# Designing a nanobody against a STAS/SEC14 domain-containing protein

The target is a STAS/SEC14 domain-containing protein from Hymenobacteraceae.

Target sequence: MEQQVRLKKVFGDVFFTATRINNGSILYAQWFGVQSVETVKEGGYKMLDMIKEQPCAKLLNCNRNVVGSWDMALDWAESTWTPLMKEAGLRYLAQVLPSSFYATLTIESLIQHIGNDLEIRIFEDNEEAEAWLLSVGK

Starting nanobody, numbered sequentially along the chain: QVQLVEYGGGSVQAGGYLRLSCVASGSLSSIGSMGWYRQAPGKERELVASIISDGFTSYADSVKGRFTISRDNAKNTVYLQMNSLKPEDTAVYYCAAAHFLYGGGVYWGQGTQVTVSS

Co-folded model of the target and the binder:
């Protein structure tokens, strides 16, 4: 088990963790509670730093325990984080989303491609997400 | 951050056709899915058709063969061509878009009324 990174808010609440799983081939990130533009950027840049230090094409990003919306950081995520992560070698992103998200959407619309080289899929649980990541690419 | 505006609703006789469009603005390069939902009086909102950024489409069984969804990525617009309309198609039609970055998000238009008279 590789060492877990933990990021904390001012009062000590953990809002983000990240670790390597499957012999380092998958970066596993988790988010907790209410997020702000600042916490999203801090965690996002930490993921980028980790991939730059030890390249990894596969990210399992778990949002099951997030409270509230991410819309405040969408522009940054699209314009800055995603291009930097792709440049650093990210190719497969498994997003685990809260069950409330799935109550809104039909399951058949669960794949997104960004350019020719980043595939995003969404899942209700970490086990399915990890299984997909083990089934793809390098 | 994403805003959706629907066009093209209205009244038509059974057997007729309508074309709905939905124009999206905002941070659209990250939108993974767009689609149409409808809600008839006394019923729950249901999926009508969806299309992902790769062009793959999905349809409710009740509209297969009659409705066609398409997407113009350059105009950030999704269309629903509705042919052979039936009174059962009467509903408020909502455009929806979803993105899958971080915690995900779903955005809704205000809805447009479609009325099919016999």
């Amino acid at each position: 088990m590789e060492q877990q990174v933990r990021l904390k808010k001012v009062f000590g609440d953990v809002f983000f963790t990240a670790t390597r799983i499957n012999n380092g081939s998958i970066l596993y990130a988790q988010w907790f509670g209410v997020q702000s533009v600042e916490t999203v950027k801090e965690g996002g840049y930490k993921m980028l730093d980790m991939i730059k230090e030890q390249p990894c094409a596969k990210l399992l990003n778990c949002n099951r325990n997030v409270v509230g919306s991410w819309d405040m950081a969408l522009d940054w995520a699209e314009s800055t984080w995603t291009p930097l992560m792709k440049e650093a070698g990210l190719r497969y992103l498994a997003q685990v989303l809260p069950s409330s998200f799935y109550a809104t959407l039909t399951i058949e619309s669960l794949i997104q491609h960004i350019g020719n080289d980043l595939e995003i899929r969404i899942f209700e649980d970490n086990e399915e997400a990890e299984a997909w990541l083990l089934s793809v690419g390098k | 951050q994403v805003q959706l505006v629907e066009y093209g609703g209205g009244s038509v006789q059974a057997g007729g056709y309508l074309r709905l469009s939905c124009v999206a603005s905002g941070s659209l390069s990250s939108i993974g899915s767009m689609g149409w939902y409808r809600q008839a009086p006394g019923k729950e909102r249901e999926l009508v058709a969806s299309i992902i950024s790769d062009g793959f489409t999905s349809y409710a069984d009740s509209v297969k063969g009659r409705f066609t969804i398409s997407r113009d990525n350059a105009k950030n617009t999704v269309y629903l061509q509705m042919n052979s309309l039936k009174p059962e198609d009467t509903a408020v039609y909502y455009c929806a878009a979803a993105h899958f970055l971080y915690g995900g998000g779903v955005y809704w238009g205000q809805g447009t009324q479609v009325t099919v008279s016999s």

All structures and binding effects here are predicted by computation, not measured in a laboratory.

## Round 1: leucine 101 to isoleucine, glycine 104 to proline, valine 106 to isoleucine

How do these substitutions in the nanobody's CDR3 loop fare?

Computed binding goes down sharply. Leu101 originally rests against target Leu74, Ala77 and Glu78, and Val106 against target Phe101, Thr104 and Leu105. The variant cannot be placed reliably, so the cause is unclear.

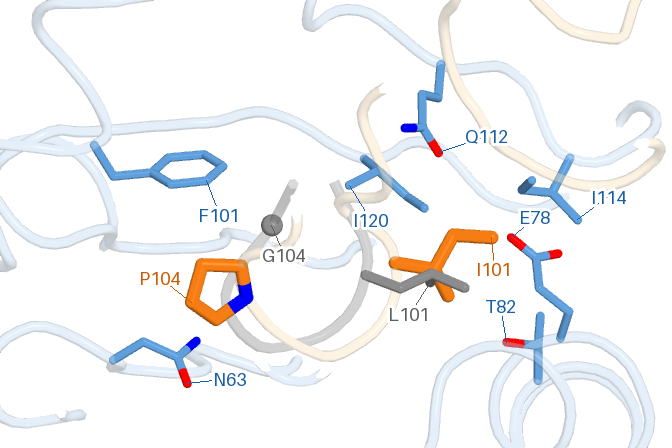
Leucine 101 to isoleucine and glycine 104 to proline near target Asn63, Glu78 and Phe101, with old side chains gray, new ones orange and target residues blue. These views use one predicted model apiece and draw its polar contacts as dashes; only those that persist from model to model count as bonds in the text.

## Round 2: serine 30 to arginine, aspartate 54 to glycine, serine 58 to asparagine, histidine 99 to phenylalanine

What happens when all three CDRs change?

The set is predicted to be very damaging, and no dependable pose emerges. Losing the hydrogen bond from Asp54 to target His113 may contribute, as may crowding where Ser30 bonded to target Glu78 and Gln112.

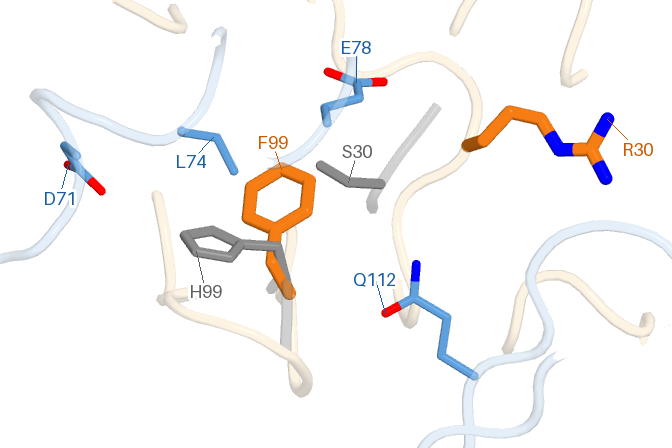
Serine 30 to arginine and histidine 99 to phenylalanine, laid onto the earlier pose near target Leu74, Glu78 and Gln112.

## Round 3: serine 30 to isoleucine, phenylalanine 100 to isoleucine, tyrosine 102 to leucine

What do aliphatic side chains do here?

Computed binding goes down. Ile30 loses the backbone hydrogen bond to target Glu78, and Ile100 trades target Phe101 for Leu110 and Ile120. Leu102 gains backbone bonds but leaves target Trp31 and Val40. The lost contacts may outweigh the new ones.

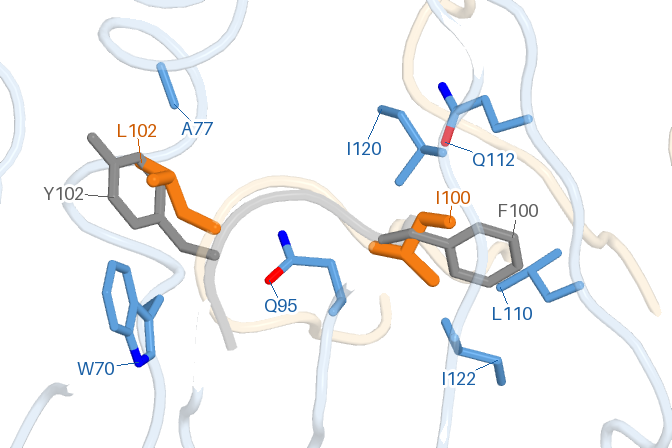
Tyrosine 102 to leucine and phenylalanine 100 to isoleucine near target Trp70, Gln95 and Ile122.

## Round 4: tyrosine 102 to leucine, glycine 103 to methionine, glycine 104 to proline, valine 106 to isoleucine

How does this remodelled CDR3 compare with the start?

It is predicted to be advantageous and becomes the current lead. Leu102 nestles among target Trp31, Val40, Met47, Trp76 and Trp81. Where glycines only grazed the surface, Met103 meets target Trp31, Val40 and Trp70, and Pro104 meets target Asn63, Trp70, Leu97 and Phe101.

Filling this largely hydrophobic site probably helps. Leu102, Pro104 and Ile106 all appeared in losing variants, so the combination seems to matter.

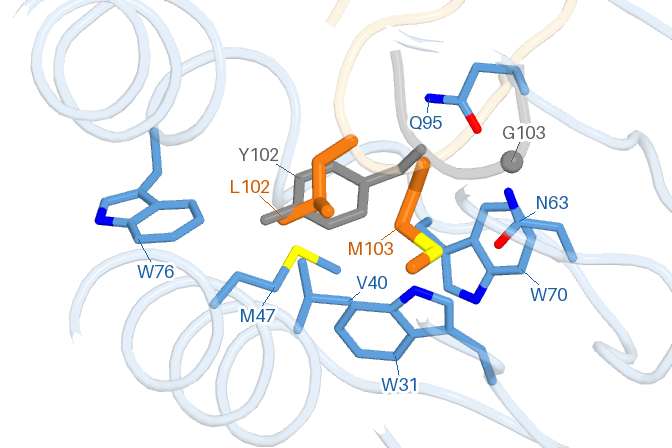
Tyrosine 102 to leucine and glycine 103 to methionine near target Trp31, Val40 and Trp70.

## Round 5: methionine 103 to glutamine, proline 104 to alanine, isoleucine 106 to alanine

What follows from smaller or more polar CDR3 side chains?

Computed binding goes down steeply, leaving no trustworthy pose. Glutamine plausibly suits the target tryptophans less than methionine does, and the alanines offer less surface to target Phe101.

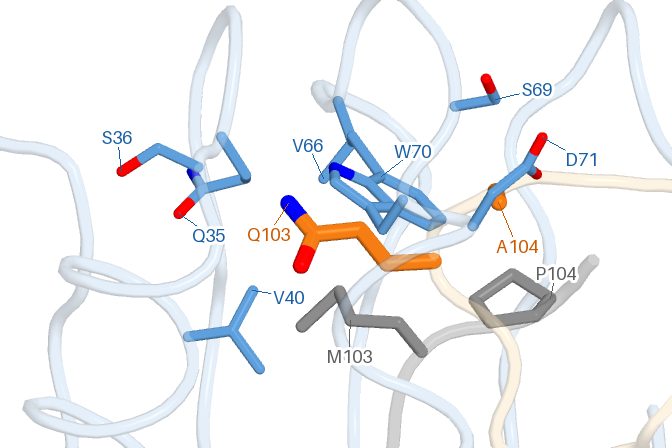
Methionine 103 to glutamine and proline 104 to alanine, laid onto the earlier pose near target Val40, Val66 and Trp70.

## Round 6: leucine 102 to tryptophan, glycine 105 to methionine, tyrosine 107 to tryptophan

How does CDR3 respond to added bulk?

These substitutions are predicted to be highly damaging, and the pose is uncertain. With Met103 and Pro104 alongside, tryptophan may overfill the pocket around target Trp31 and Trp76, though the other changes could be responsible.

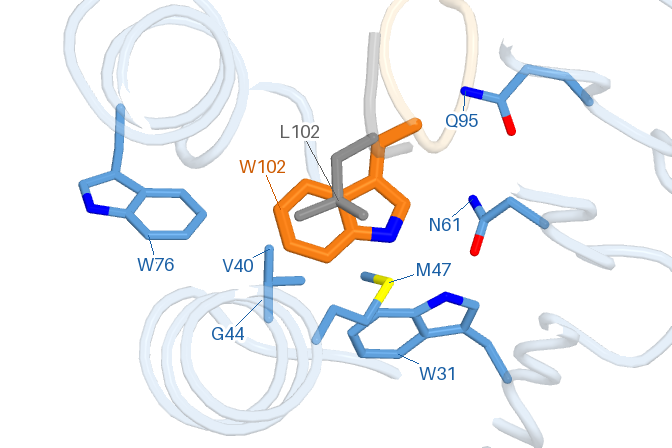
Leucine 102 to tryptophan near target Trp31, Met47 and Trp76.

## Round 7: serine 33 to isoleucine, histidine 99 to tyrosine

What does this CDR1 and CDR3 pair do?

Computed binding goes up, making this the current lead. Ile33 keeps serine's contact with target Leu110 and adds Ile107. Tyr99 stays against target Leu74 and gains hydrogen bonds to the target backbone at Trp70 and Asp71. Either the hydrophobic cover or the hydroxyl's reach could explain the gain.

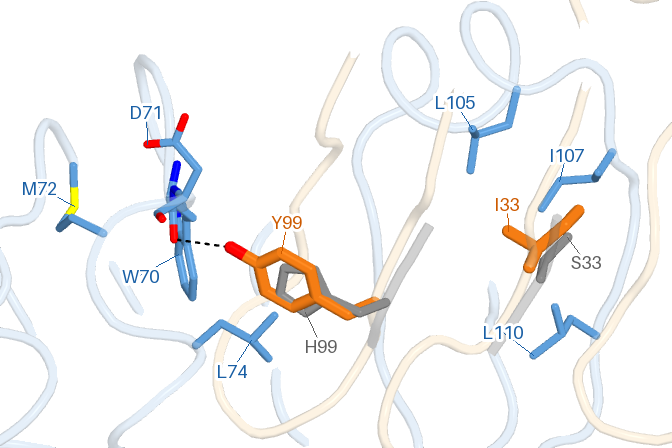
Histidine 99 to tyrosine and serine 33 to isoleucine near target Trp70, Asp71, Ile107 and Leu110.

## Round 8: serine 29 to alanine, serine 53 to glycine, leucine 102 to valine

What comes of trimming a side chain in each CDR?

The trio is predicted to be advantageous and becomes the current lead. Ala29 gives up a hydrogen bond to target Glu78, while Val102 leaves target Met47 but keeps the pocket's tryptophans. Asp54 gains contact with target Gln112 and a bond to the His113 backbone, perhaps because Gly53 lets CDR2 settle closer.

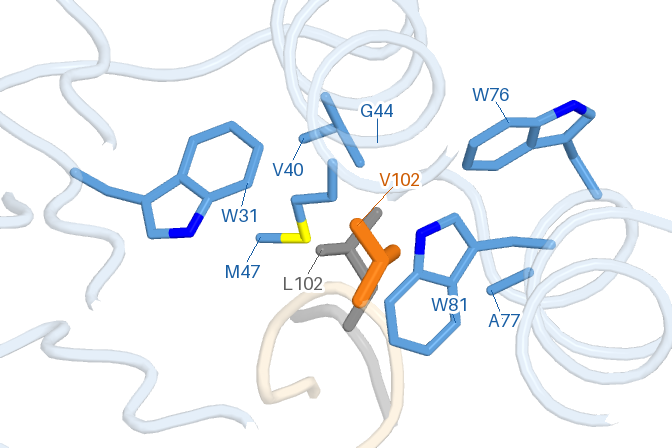
Leucine 102 to valine near target Trp31, Val40, Trp76 and Trp81.

## Round 9: aspartate 54 to histidine, proline 104 to isoleucine

How do these CDR2 and CDR3 substitutions fare?

Computed binding goes down a long way. Asp54 hydrogen-bonded to target Ile111 and His113, whereas His54 makes no lasting contact. Ile104 keeps most of proline's partners but loses target Trp70. Both anchors appear weakened.

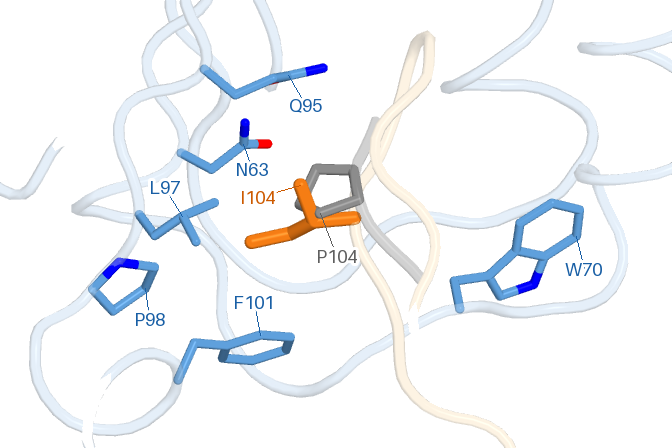
Proline 104 to isoleucine near target Asn63, Trp70 and Phe101.

## Round 10: glycine 53 to threonine, proline 104 to methionine

What is the effect of enlarging both residues?

The pair is predicted to be strongly damaging. Met104 adds target Val66 and Pro98 to proline's contacts, but Thr53 no longer brushes target Leu110 and Ile111, and binder Ile31 and Asp54 lose interactions with target Gln112. Threonine may displace CDR2, or CDR3 may miss proline's rigidity.

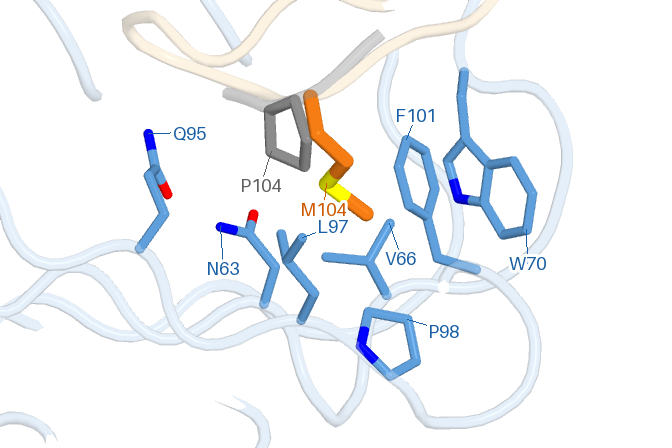
Proline 104 to methionine near target Val66, Trp70 and Pro98.

## Round 11: glycine 53 to serine, phenylalanine 100 to threonine, glycine 105 to tyrosine, tyrosine 107 to lysine

What happens when the aromatic rings are redistributed?

Computed binding goes down markedly. Tyr105 reaches target Trp70, Asp71 and Leu74, but Lys107 largely abandons the latter two. Thr100 bonds to target Gln112 yet loses Leu97, Phe101 and Leu110, probably a poor exchange. With Ser53 present, binder Asp54 again loses target Gln112.

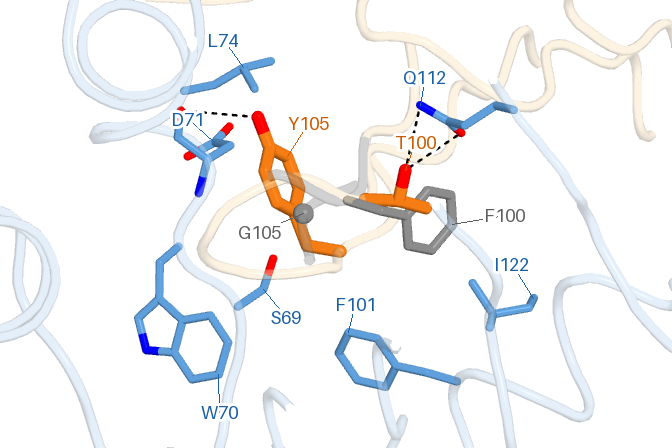
Phenylalanine 100 to threonine and glycine 105 to tyrosine near target Trp70, Phe101 and Gln112.

## Round 12: serine 30 to tyrosine, isoleucine 52 to leucine, aspartate 54 to glutamine, leucine 101 to methionine

How does this set across the CDRs perform?

It is predicted to be severely damaging. Leu52 preserves contact with target Leu110, but Tyr30 loses serine's hydrogen bonds to target Glu78, Gln54 only skims target Ile111 and His113, and Met101 leaves target Glu78 and Trp81. New contacts with target Thr82 apparently cannot compensate.

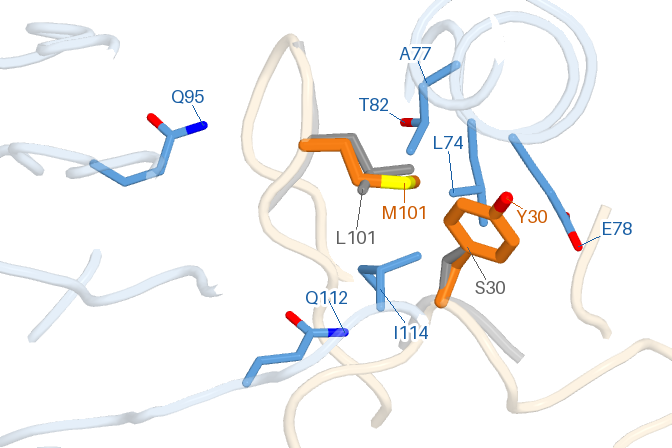
Leucine 101 to methionine and serine 30 to tyrosine near target Glu78, Thr82 and Gln112.

## Round 13: alanine 96 to serine, phenylalanine 100 to methionine

What do these two CDR3 substitutions bring?

Computed binding goes down heavily. Binder position 96 has no stable target contact either way. Met100 retains target Leu110 and Ile122 but loses Leu97 and Phe101, suggesting that the flat ring matters, although Ser96 could act indirectly.

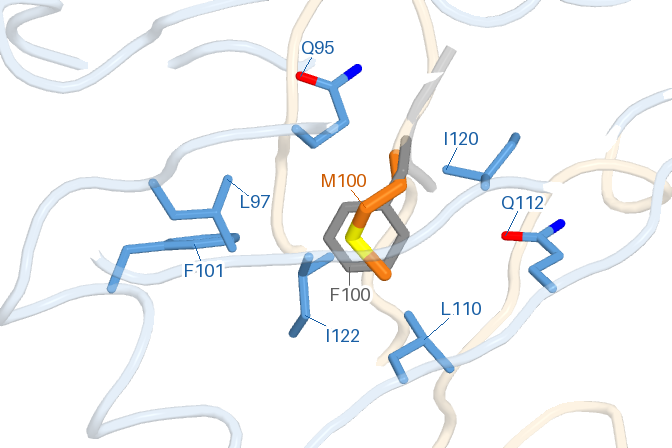
Phenylalanine 100 to methionine near target Leu97, Phe101 and Ile122.

## Round 14: serine 30 to tryptophan, glycine 32 to serine, aspartate 54 to serine, tyrosine 99 to arginine

How does a set that adds positive charge fare?

It is predicted to be very damaging. Arg99 forms a salt bridge with target Glu78, but Trp30 loses the hydrogen bonds to target Glu78 and Gln112, and Ser32 and Ser54 hold no contact. Binder Phe100 also loses its backbone bond to target Gln95. These losses likely outweigh the charge pair.

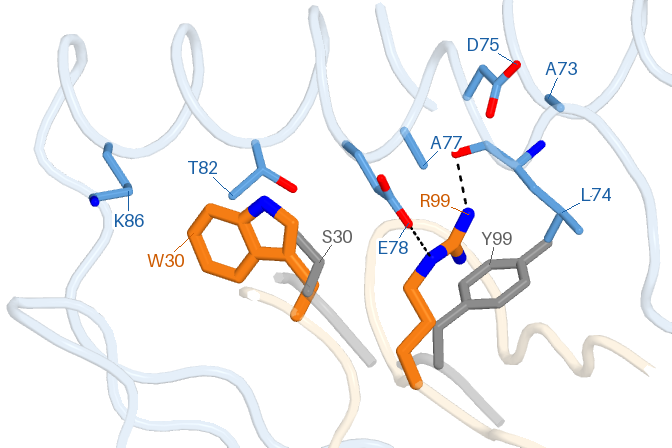
Serine 30 to tryptophan and tyrosine 99 to arginine near target Leu74, Glu78 and Thr82.

## Round 15: tyrosine 99 to histidine, proline 104 to glycine

What happens when these positions revert to their starting residues?

Computed binding goes down drastically, with no credible pose. The reshaped loop may depend on Tyr99 bonding to the target backbone, now at Met72, or on Pro104 sitting between target Trp70 and Phe101.

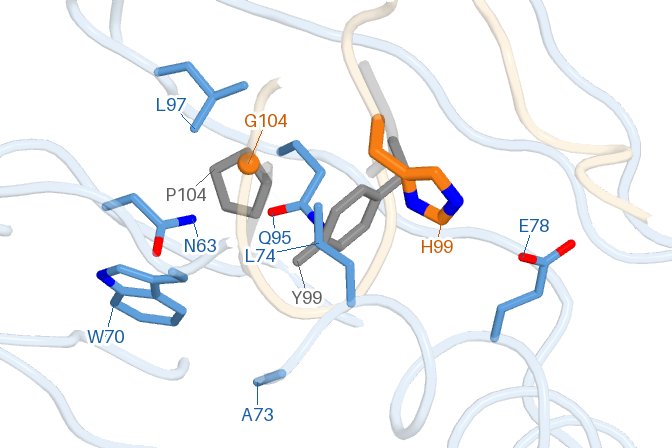
Proline 104 to glycine and tyrosine 99 to histidine near target Trp70, Leu74 and Leu97.

## Round 16: phenylalanine 100 to alanine, isoleucine 106 to valine

What results from shortening these CDR3 side chains?

The change is predicted to be highly damaging, and the variant has no reliable placement. Both original residues touch target Phe101, so shrinking them probably leaves that hydrophobic patch underfilled.

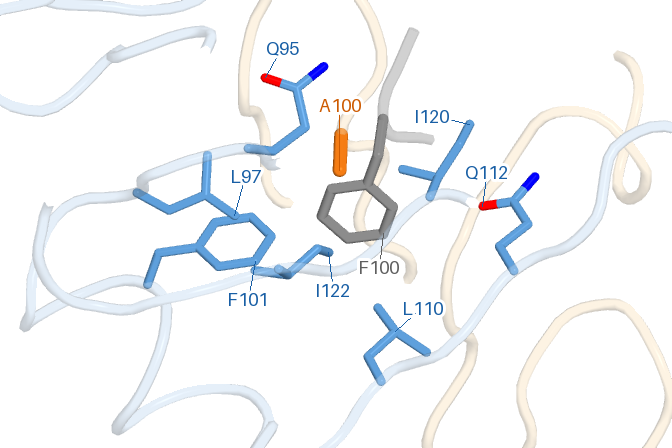
Phenylalanine 100 to alanine near target Leu97, Phe101, Leu110 and Ile122.

## What the target wants from a binder

The best design comes from round 8 and also carries the substitutions of rounds 4 and 7. Its modelled interface is confident, and its computed binding is far above the start.

Final nanobody: QVQLVEYGGGSVQAGGYLRLSCVASGSLASIGIMGWYRQAPGKERELVASIIGDGFTSYADSVKGRFTISRDNAKNTVYLQMNSLKPEDTAVYYCAAAYFLVMPGIYWGQGTQVTVSS

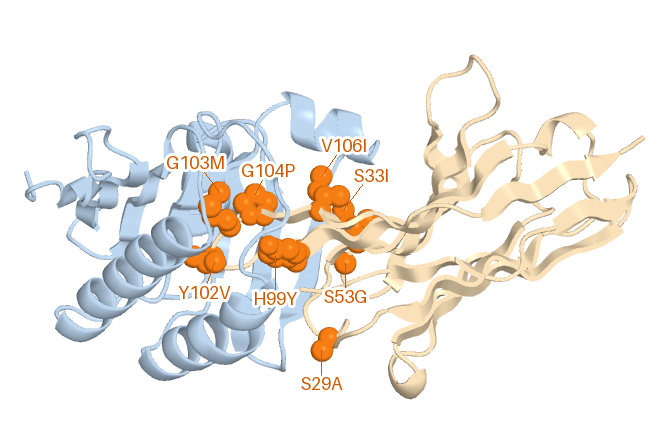
The final complex, with the target pale blue, the nanobody pale orange and side chains that differ from the start as orange spheres.

The predictions favor a hydrophobic CDR3 with backbone hydrogen bonds to target Asn61, Trp70 and Gln95. They prefer aromatic Phe100 against target Leu97 and Phe101, Leu101 beside target Trp81, and compact Val102 with flexible Met103 around target Trp31 and Val40. Rigid Pro104 and branched Ile106 cover target Phe101, while Tyr99 and Tyr107 meet target Leu74.

In the other loops, they favor small, polar Ser30 for target Glu78 and Gln112, hydrophobic Ile33 for target Ile107 and Leu110, and Gly53 beside Asp54, which bonds to target Ile111 and His113.

They argue against bulk at binder positions 30 and 53, and against replacing Asp54, Phe100 or Pro104, even when new contacts appear. Because substitutions always came in groups, each single-position preference remains an inference.